Substitutions in a minibinder against the PRD domain of AcpA

The target was the PRD domain of the capsule synthesis positive regulator AcpA from Bacillus anthracis.

Target sequence: PFTEYKEEMLIDYINYIEEKLEIVFYSNDKRRMAFIMTILFKRIKQGHKVKFSEWIIKETMESIYYKKIFEGKNVIKVNKNRSLNIEEQVLLVIMVKLSRYVSKDE

Starting binder sequence: SSKEILKILEARKEGYIEQLRVYDALQNEVEAKRKELGDKTADRMLKKINKKMLKITDKFVATVTQIAEVRRNQ

Predicted starting complex, target first:
């Protein structure tokens, strides 16, 4: 159901992403990302695939963003006993790449 | 130019997010008024709103795909 992907839970996940990437999203970008991801994850669970071109998917999964977020230990789950599927992971990394942020180390 | 194209696409993306916020707020209002509306009426309204939101998310995804493609070709 829609309520399983609450905006608050996605904010926590985005905070985790900020720590893994050592970045800070602008606060409006973070809220927009959480909101739109809530909507898109629900449509994916309804069986409505999100179709990205193959080379975008490949570039995304090869990126340092994907590796830092999803290939380490202690990945935070979106719901209690659920991890993101491949479509959700790719979508999330694309949204991160398209969002405005500043690097903590720069 | 690529900068002008990206400006248009970014504005389009933001417009779709704004539209989705309006429909999301409407869904929340329908749920809040479920007792007054009755389950049958509320479910019918939610179904119509969900259908519109699906179309908007299709346009949103297409737009972010276009942004990504333009940035790669810069």
């Amino acid at each position: 159901p829609f309520t399983e992907y609450k905006e608050e839970m996605l904010i926590d996940y985005i905070n985790y992403i900020e720590e893994k990437l050592e970045i800070v999203f602008y606060s409006n970008d973070k809220r927009r990302m959480a909101f739109i991801m809530t909507i898109l994850f629900k449509r994916i669970k309804q069986g409505h695939k999100v179709k990205f071109s193959e080379w975008i998917i490949k570039e995304t999964m090869e990126s340092i963003y994907y590796k830092k977020i999803f290939e380490g230990k202690n990945v935070i789950k979106v719901n209690k006993n659920r991890s993101l599927n491949i479509e959700e992971q790719v979508l999330l990394v694309i949204m991160v790449k398209l969002s405005r942020y500043v690097s903590k180390d720069e | 130019s690529s900068k002008e194209i990206l400006k248009i696409l970014e504005a389009r993306k933001e417009g779709y997010i704004e539209q989705l916020r309006v429909y999301d707020a409407l869904q929340n209002e329908v749920e809040a008024k479920r007792k007054e509306l009755g389950d049958k009426t509320a479910d019918r309204m939610l179904k119509k709103i969900n259908k519109k939101m699906l179309k908007i998310t299709d346009k949103f995804v297409a737009t972010v795909t276009q942004i990504a493609e333009v940035r790669r070709n810069q």

All structures and effects on binding described here were computed predictions, not measurements.

Applied to the starting design, Q27I was predicted to strongly disfavor binding and was dropped. Q27, on the binder's first helix, had only grazed target F2, and isoleucine found no stable partner. Farther away, binder F60 lost its packing against target L40 and M95, and binder K13 and R21 came close to target arginines. The interface may have shifted as a whole, since the local contacts hardly explained so large a loss.

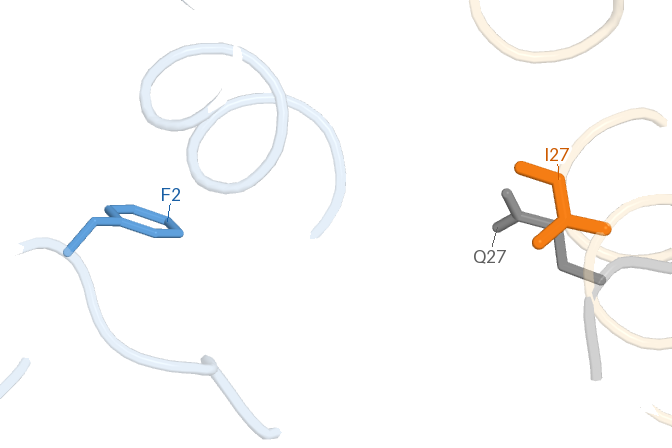
Q27I beside target F2, with the old side chain in gray, the new one in orange and target residues in blue. These views use one predicted model apiece and draw its polar contacts as dashes; the description keeps to bonds found in a majority of the models.

For the T65N variant, the predicted affinity improved slightly, making it the best design so far. Threonine at this second-helix position had rested against target I56. Asparagine kept that contact, added target F52 and hydrogen-bonded to the backbone of target K51 and S53. Binder V61 and V64 also gained contacts with this loop, so a closer fit along it probably accounted for the gain.

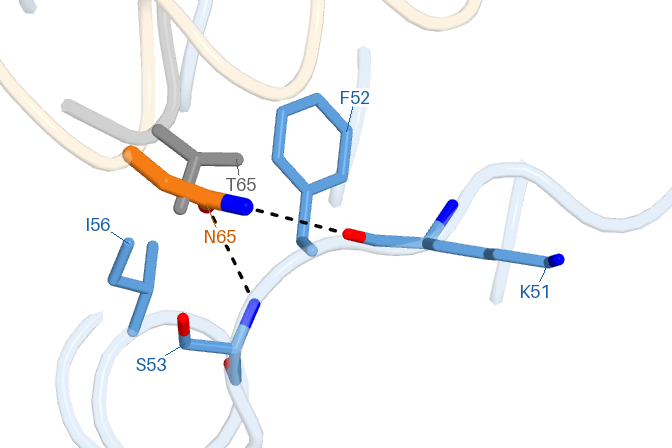
T65N with target K51, F52, S53 and I56.

With E14Y added, the binder was predicted to associate more readily than with T65N alone, and both substitutions were carried forward. E14, on the first helix, had packed against target R32 and formed a salt bridge with it. Tyrosine gave up the charge pair but kept the packing. An aromatic ring offers arginine a broad face to lie against, which may have been worth more here than the salt bridge.

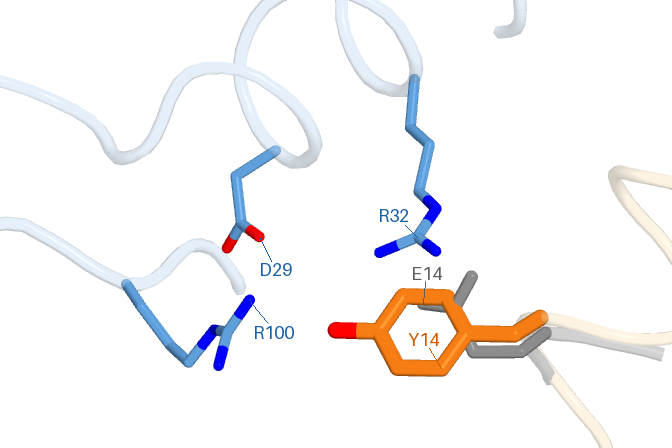
E14Y among target D29, R32 and R100.

As for L20F, the binder was predicted to bind about as well as before, so leucine stayed. L20 lay against target F35 from the first helix, and phenylalanine reached target I39 as well. Its neighbor R21, however, lost its polar links to target E7 and R31, so gains and losses may have canceled.

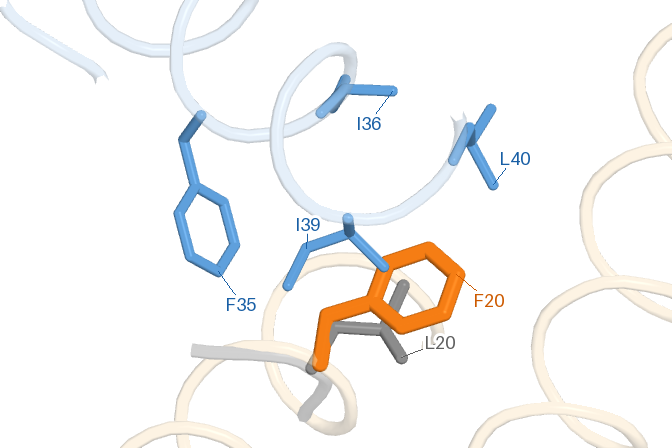
L20F facing target F35, I36, I39 and L40.

Applied to the best design so far, I17V disfavored binding in the prediction and was set aside. Both side chains touched target R32 and F35 from the first helix. Valine is one carbon smaller and presumably filled the space between them less snugly, a loss that new contacts from binder E10 and E18 apparently did not repay.

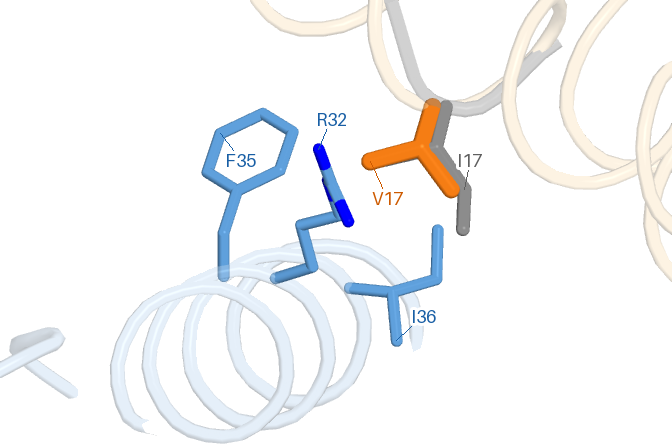
I17V with target R32, F35 and I36.

For the D24H variant, the computed affinity probably declined, and aspartate was retained. D24, on the first helix, lay against target F35 and formed a salt bridge with target K42. Histidine preserved only the F35 contact. Being mostly uncharged, it would be a poorer partner for lysine, which could explain the apparent drop.

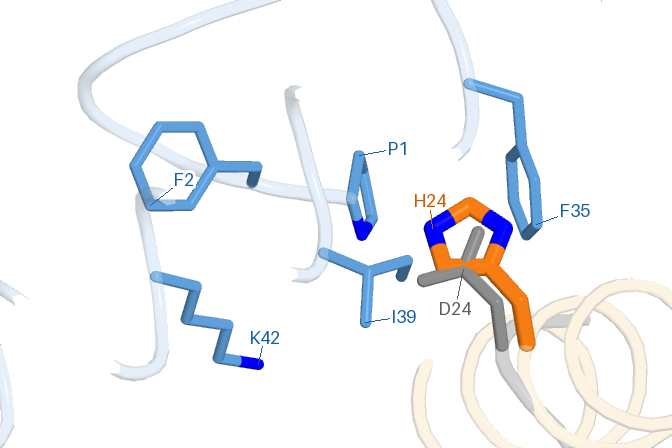
D24H near target F35, I39 and K42.

The R72D variant was predicted to associate less readily than the best design so far and was not kept. Near the end of the second helix, both residues touched target W55, but a short carboxylate suits an indole ring less well than a long cationic side chain does. Binder V61 and N65 also lost hold of target K51, suggesting that this end of the helix had loosened.

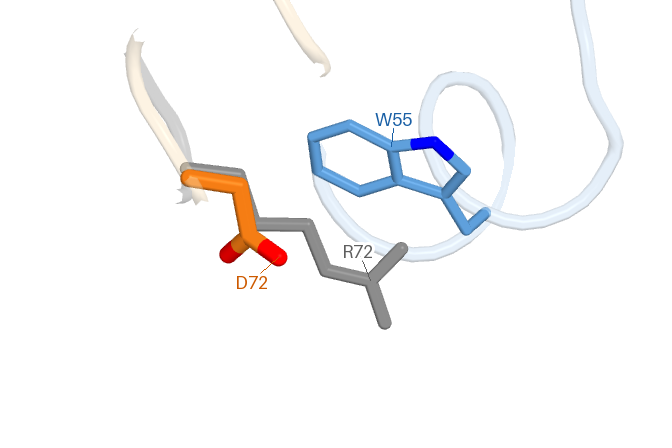
R72D beside target W55.

As for R21M, the binder ended up with weaker predicted binding, so arginine stayed. From the first helix, R21 had formed a salt bridge with target E7, hydrogen-bonded to the backbone of target R31 and leaned on target F35. Methionine packed against target R32 and F35 but could replace neither polar interaction. The position seemed to need the charged tip as well as the aliphatic stem.

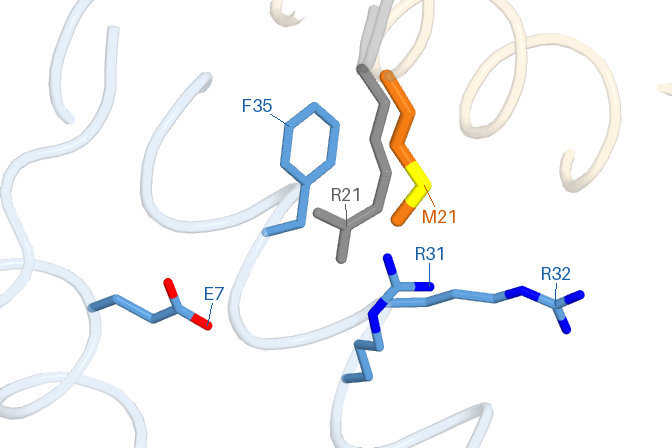
R21M with target E7, R31, R32 and F35.

Introduced into the best design so far, L54D was predicted to disfavor binding and was discarded. L54, on the second helix, nestled against target R43 and H48, and aspartate exchanged that packing for a salt bridge with R43. The new charge pair probably could not pay for the lost bulk and for stripping water from a carboxylate.

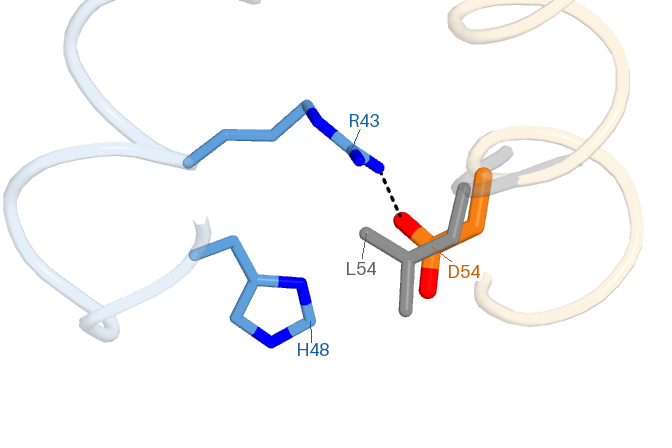
L54D beside target R43 and H48.

For the F60Y variant, the predicted affinity held steady, and phenylalanine was retained. F60 projected from the second helix onto target I36 and M95. Tyrosine kept both and also touched target L40, so this hydrophobic patch appeared to have room for the hydroxyl without rewarding it.

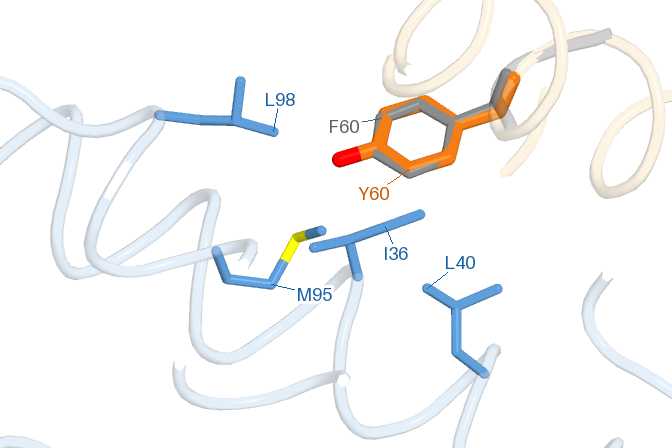
F60Y among target I36, L40, M95 and L98.

The L54Y variant was expected to associate about as readily as the best design so far and was not adopted. In place of leucine's packing against target R43 and H48, tyrosine made a hydrogen bond to target Q46 and another, through its backbone, to R43. Taken with L54D, this suggested that a large uncharged residue could satisfy the site in more than one way, whereas a short acid could not.

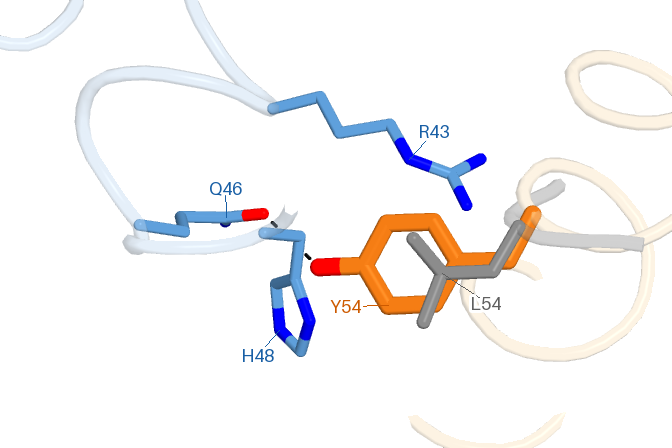
L54Y with target R43, Q46 and H48.

As for E69K, predicted binding ended up about where it had been, and glutamate stayed. E69, late in the second helix, hydrogen-bonded to target W55, which lysine merely brushed. Since even a charge reversal was tolerated, that bond probably contributed little.

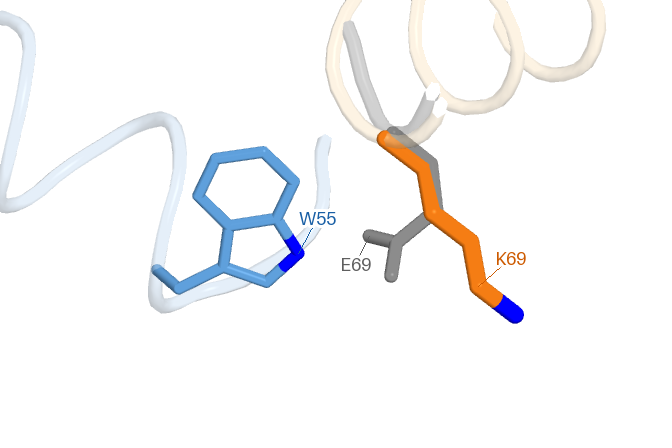
E69K next to target W55.

Applied to the best design so far, N28Y was essentially neutral for predicted binding and was left out. Neither asparagine nor tyrosine made a lasting contact with the target from this first-helix position, so the added ring seemingly had nothing to work with.

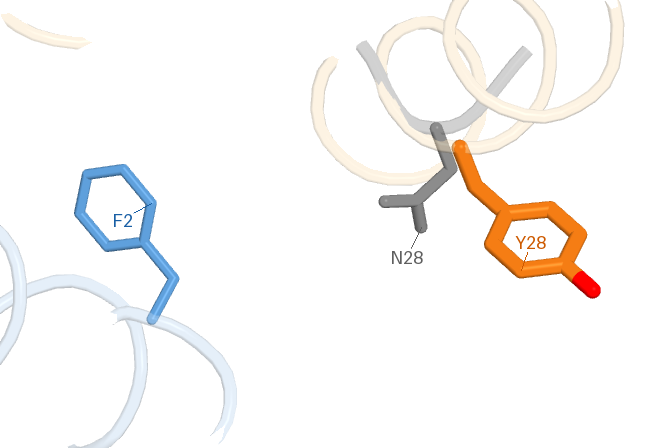
N28Y shown with target F2.

For the N65F variant, the computed affinity was little changed, and asparagine remained. Phenylalanine kept the packing against target F52 and I56 but gave up the hydrogen bonds to target K51 and S53. Those bonds were evidently replaceable, perhaps by the ring's larger nonpolar surface. What asparagine and phenylalanine shared, and the original threonine lacked, was contact with F52.

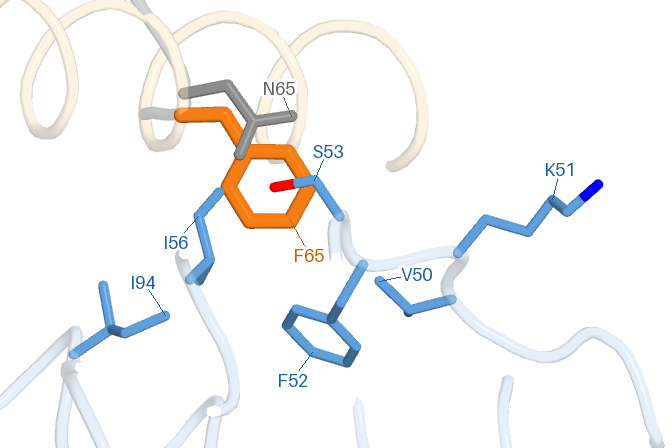
N65F with target V50, K51, F52, S53, I56 and I94.

The N28F variant was predicted to associate about as readily as the best design so far and was passed over. Like asparagine and tyrosine, phenylalanine never settled against the target. Binder R21 lost its hydrogen bond to the backbone of target R31, but it had done so in several other neutral designs, which argued that this bond alone mattered little.

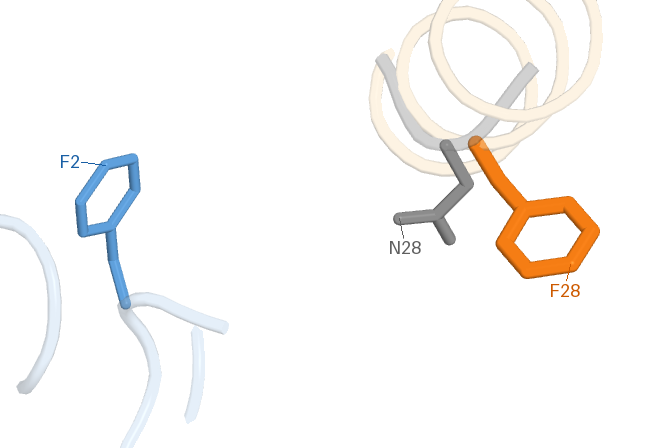
N28F shown with target F2.

As for R71K, the binder was modeled to bind about as well as before, so arginine was kept. R71, near the end of the second helix, only skimmed target K97 and L98, and the shorter lysine made no persistent contact. With the charge conserved, there was presumably little to lose.

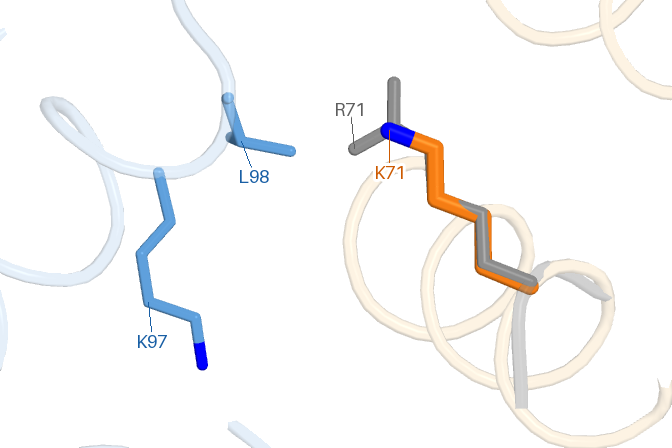
R71K near target K97 and L98.

Made in the best design so far, D58E was predicted to disfavor binding slightly and was dropped. D58, on the second helix, formed a salt bridge with target R43, whereas glutamate had no regular partner. The charge was the same, so the extra methylene probably put the carboxylate out of position.

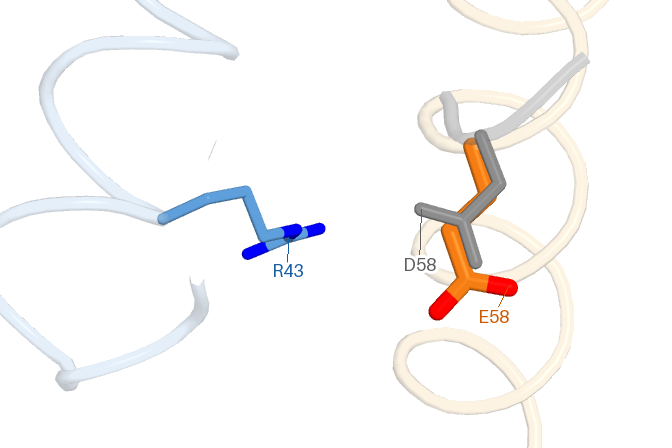
D58E beside target R43.

For the A68M variant, the predicted affinity improved, and the substitution joined E14Y/T65N in the best design so far. Alanine on the second helix already touched target W55 and I56. Methionine kept both and extended to target K97, while binder R71 gained a hydrogen bond to the K97 backbone. The long, flexible side chain likely filled space that a methyl group had left open.

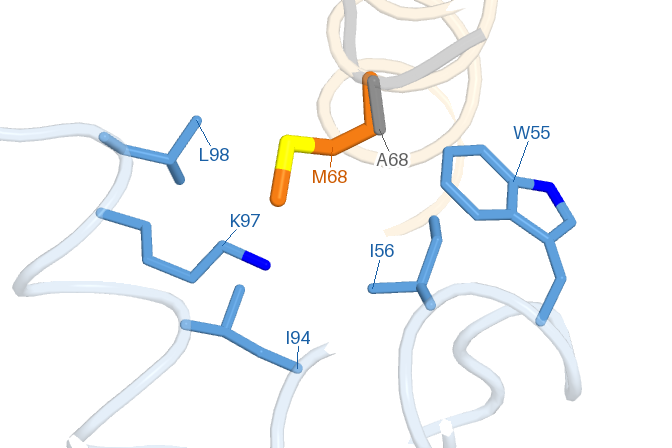
A68M among target W55, I56, I94, K97 and L98.

With F60M added to that design, the binder was predicted to associate about as readily as before, and phenylalanine stayed. Methionine held on to target I36 but lost target M95, while binder I17 picked up contacts with target R32 and I36. An aromatic ring thus seemed dispensable here when another sizable hydrophobic side chain took its place.

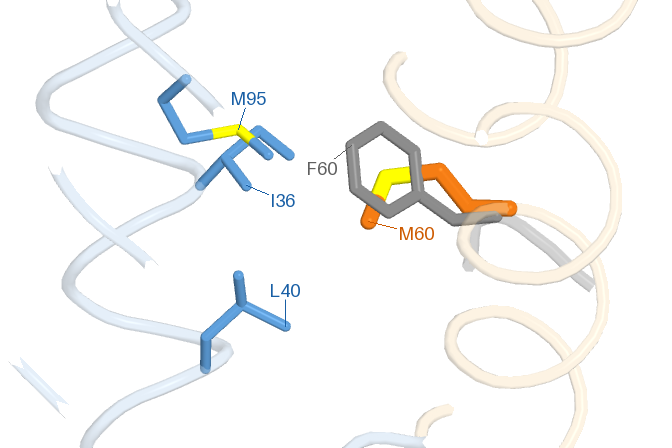
F60M facing target I36, L40 and M95.

The best design overall was E14Y/T65N/A68M, which had a confidently modeled interface and was predicted to bind far better than the starting design.

Final binder sequence: SSKEILKILEARKYGYIEQLRVYDALQNEVEAKRKELGDKTADRMLKKINKKMLKITDKFVATVNQIMEVRRNQ

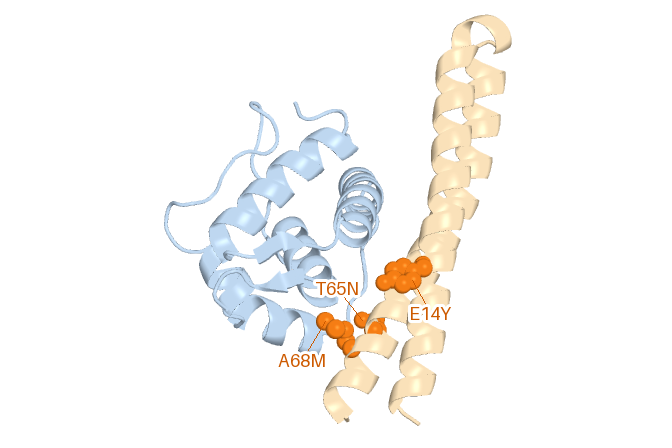
The final complex, with the target in pale blue, the binder in pale orange and the E14Y/T65N/A68M side chains as orange spheres.

Taken together, the predictions favored a binder whose first helix covered target R32, F35 and I39. That meant tyrosine over glutamate at binder position 14, isoleucine over valine at 17, leucine or phenylalanine at 20, arginine at 21 to reach target E7, and probably aspartate at 24. On the second helix, they favored a large uncharged residue at 54 and aspartate at 58, both near target R43, and a sizable hydrophobic or aromatic residue at 60 against target I36. Binder V61 and V64, which were never varied, packed around target F52, and asparagine or phenylalanine at 65 joined them there. Around target W55, the preference was for methionine at binder position 68 and arginine at 72.

The predictions argued against aspartate at binder positions 54 and 72, a smaller side chain at 17, removing the charge at 21, lengthening the acid at 58 and, most strongly, isoleucine at 27. Aromatics at 28 and lysine at 69 or 71 made little difference. The clearest predicted gains came from placing larger side chains where the binder already met the target, at positions 14 and 68.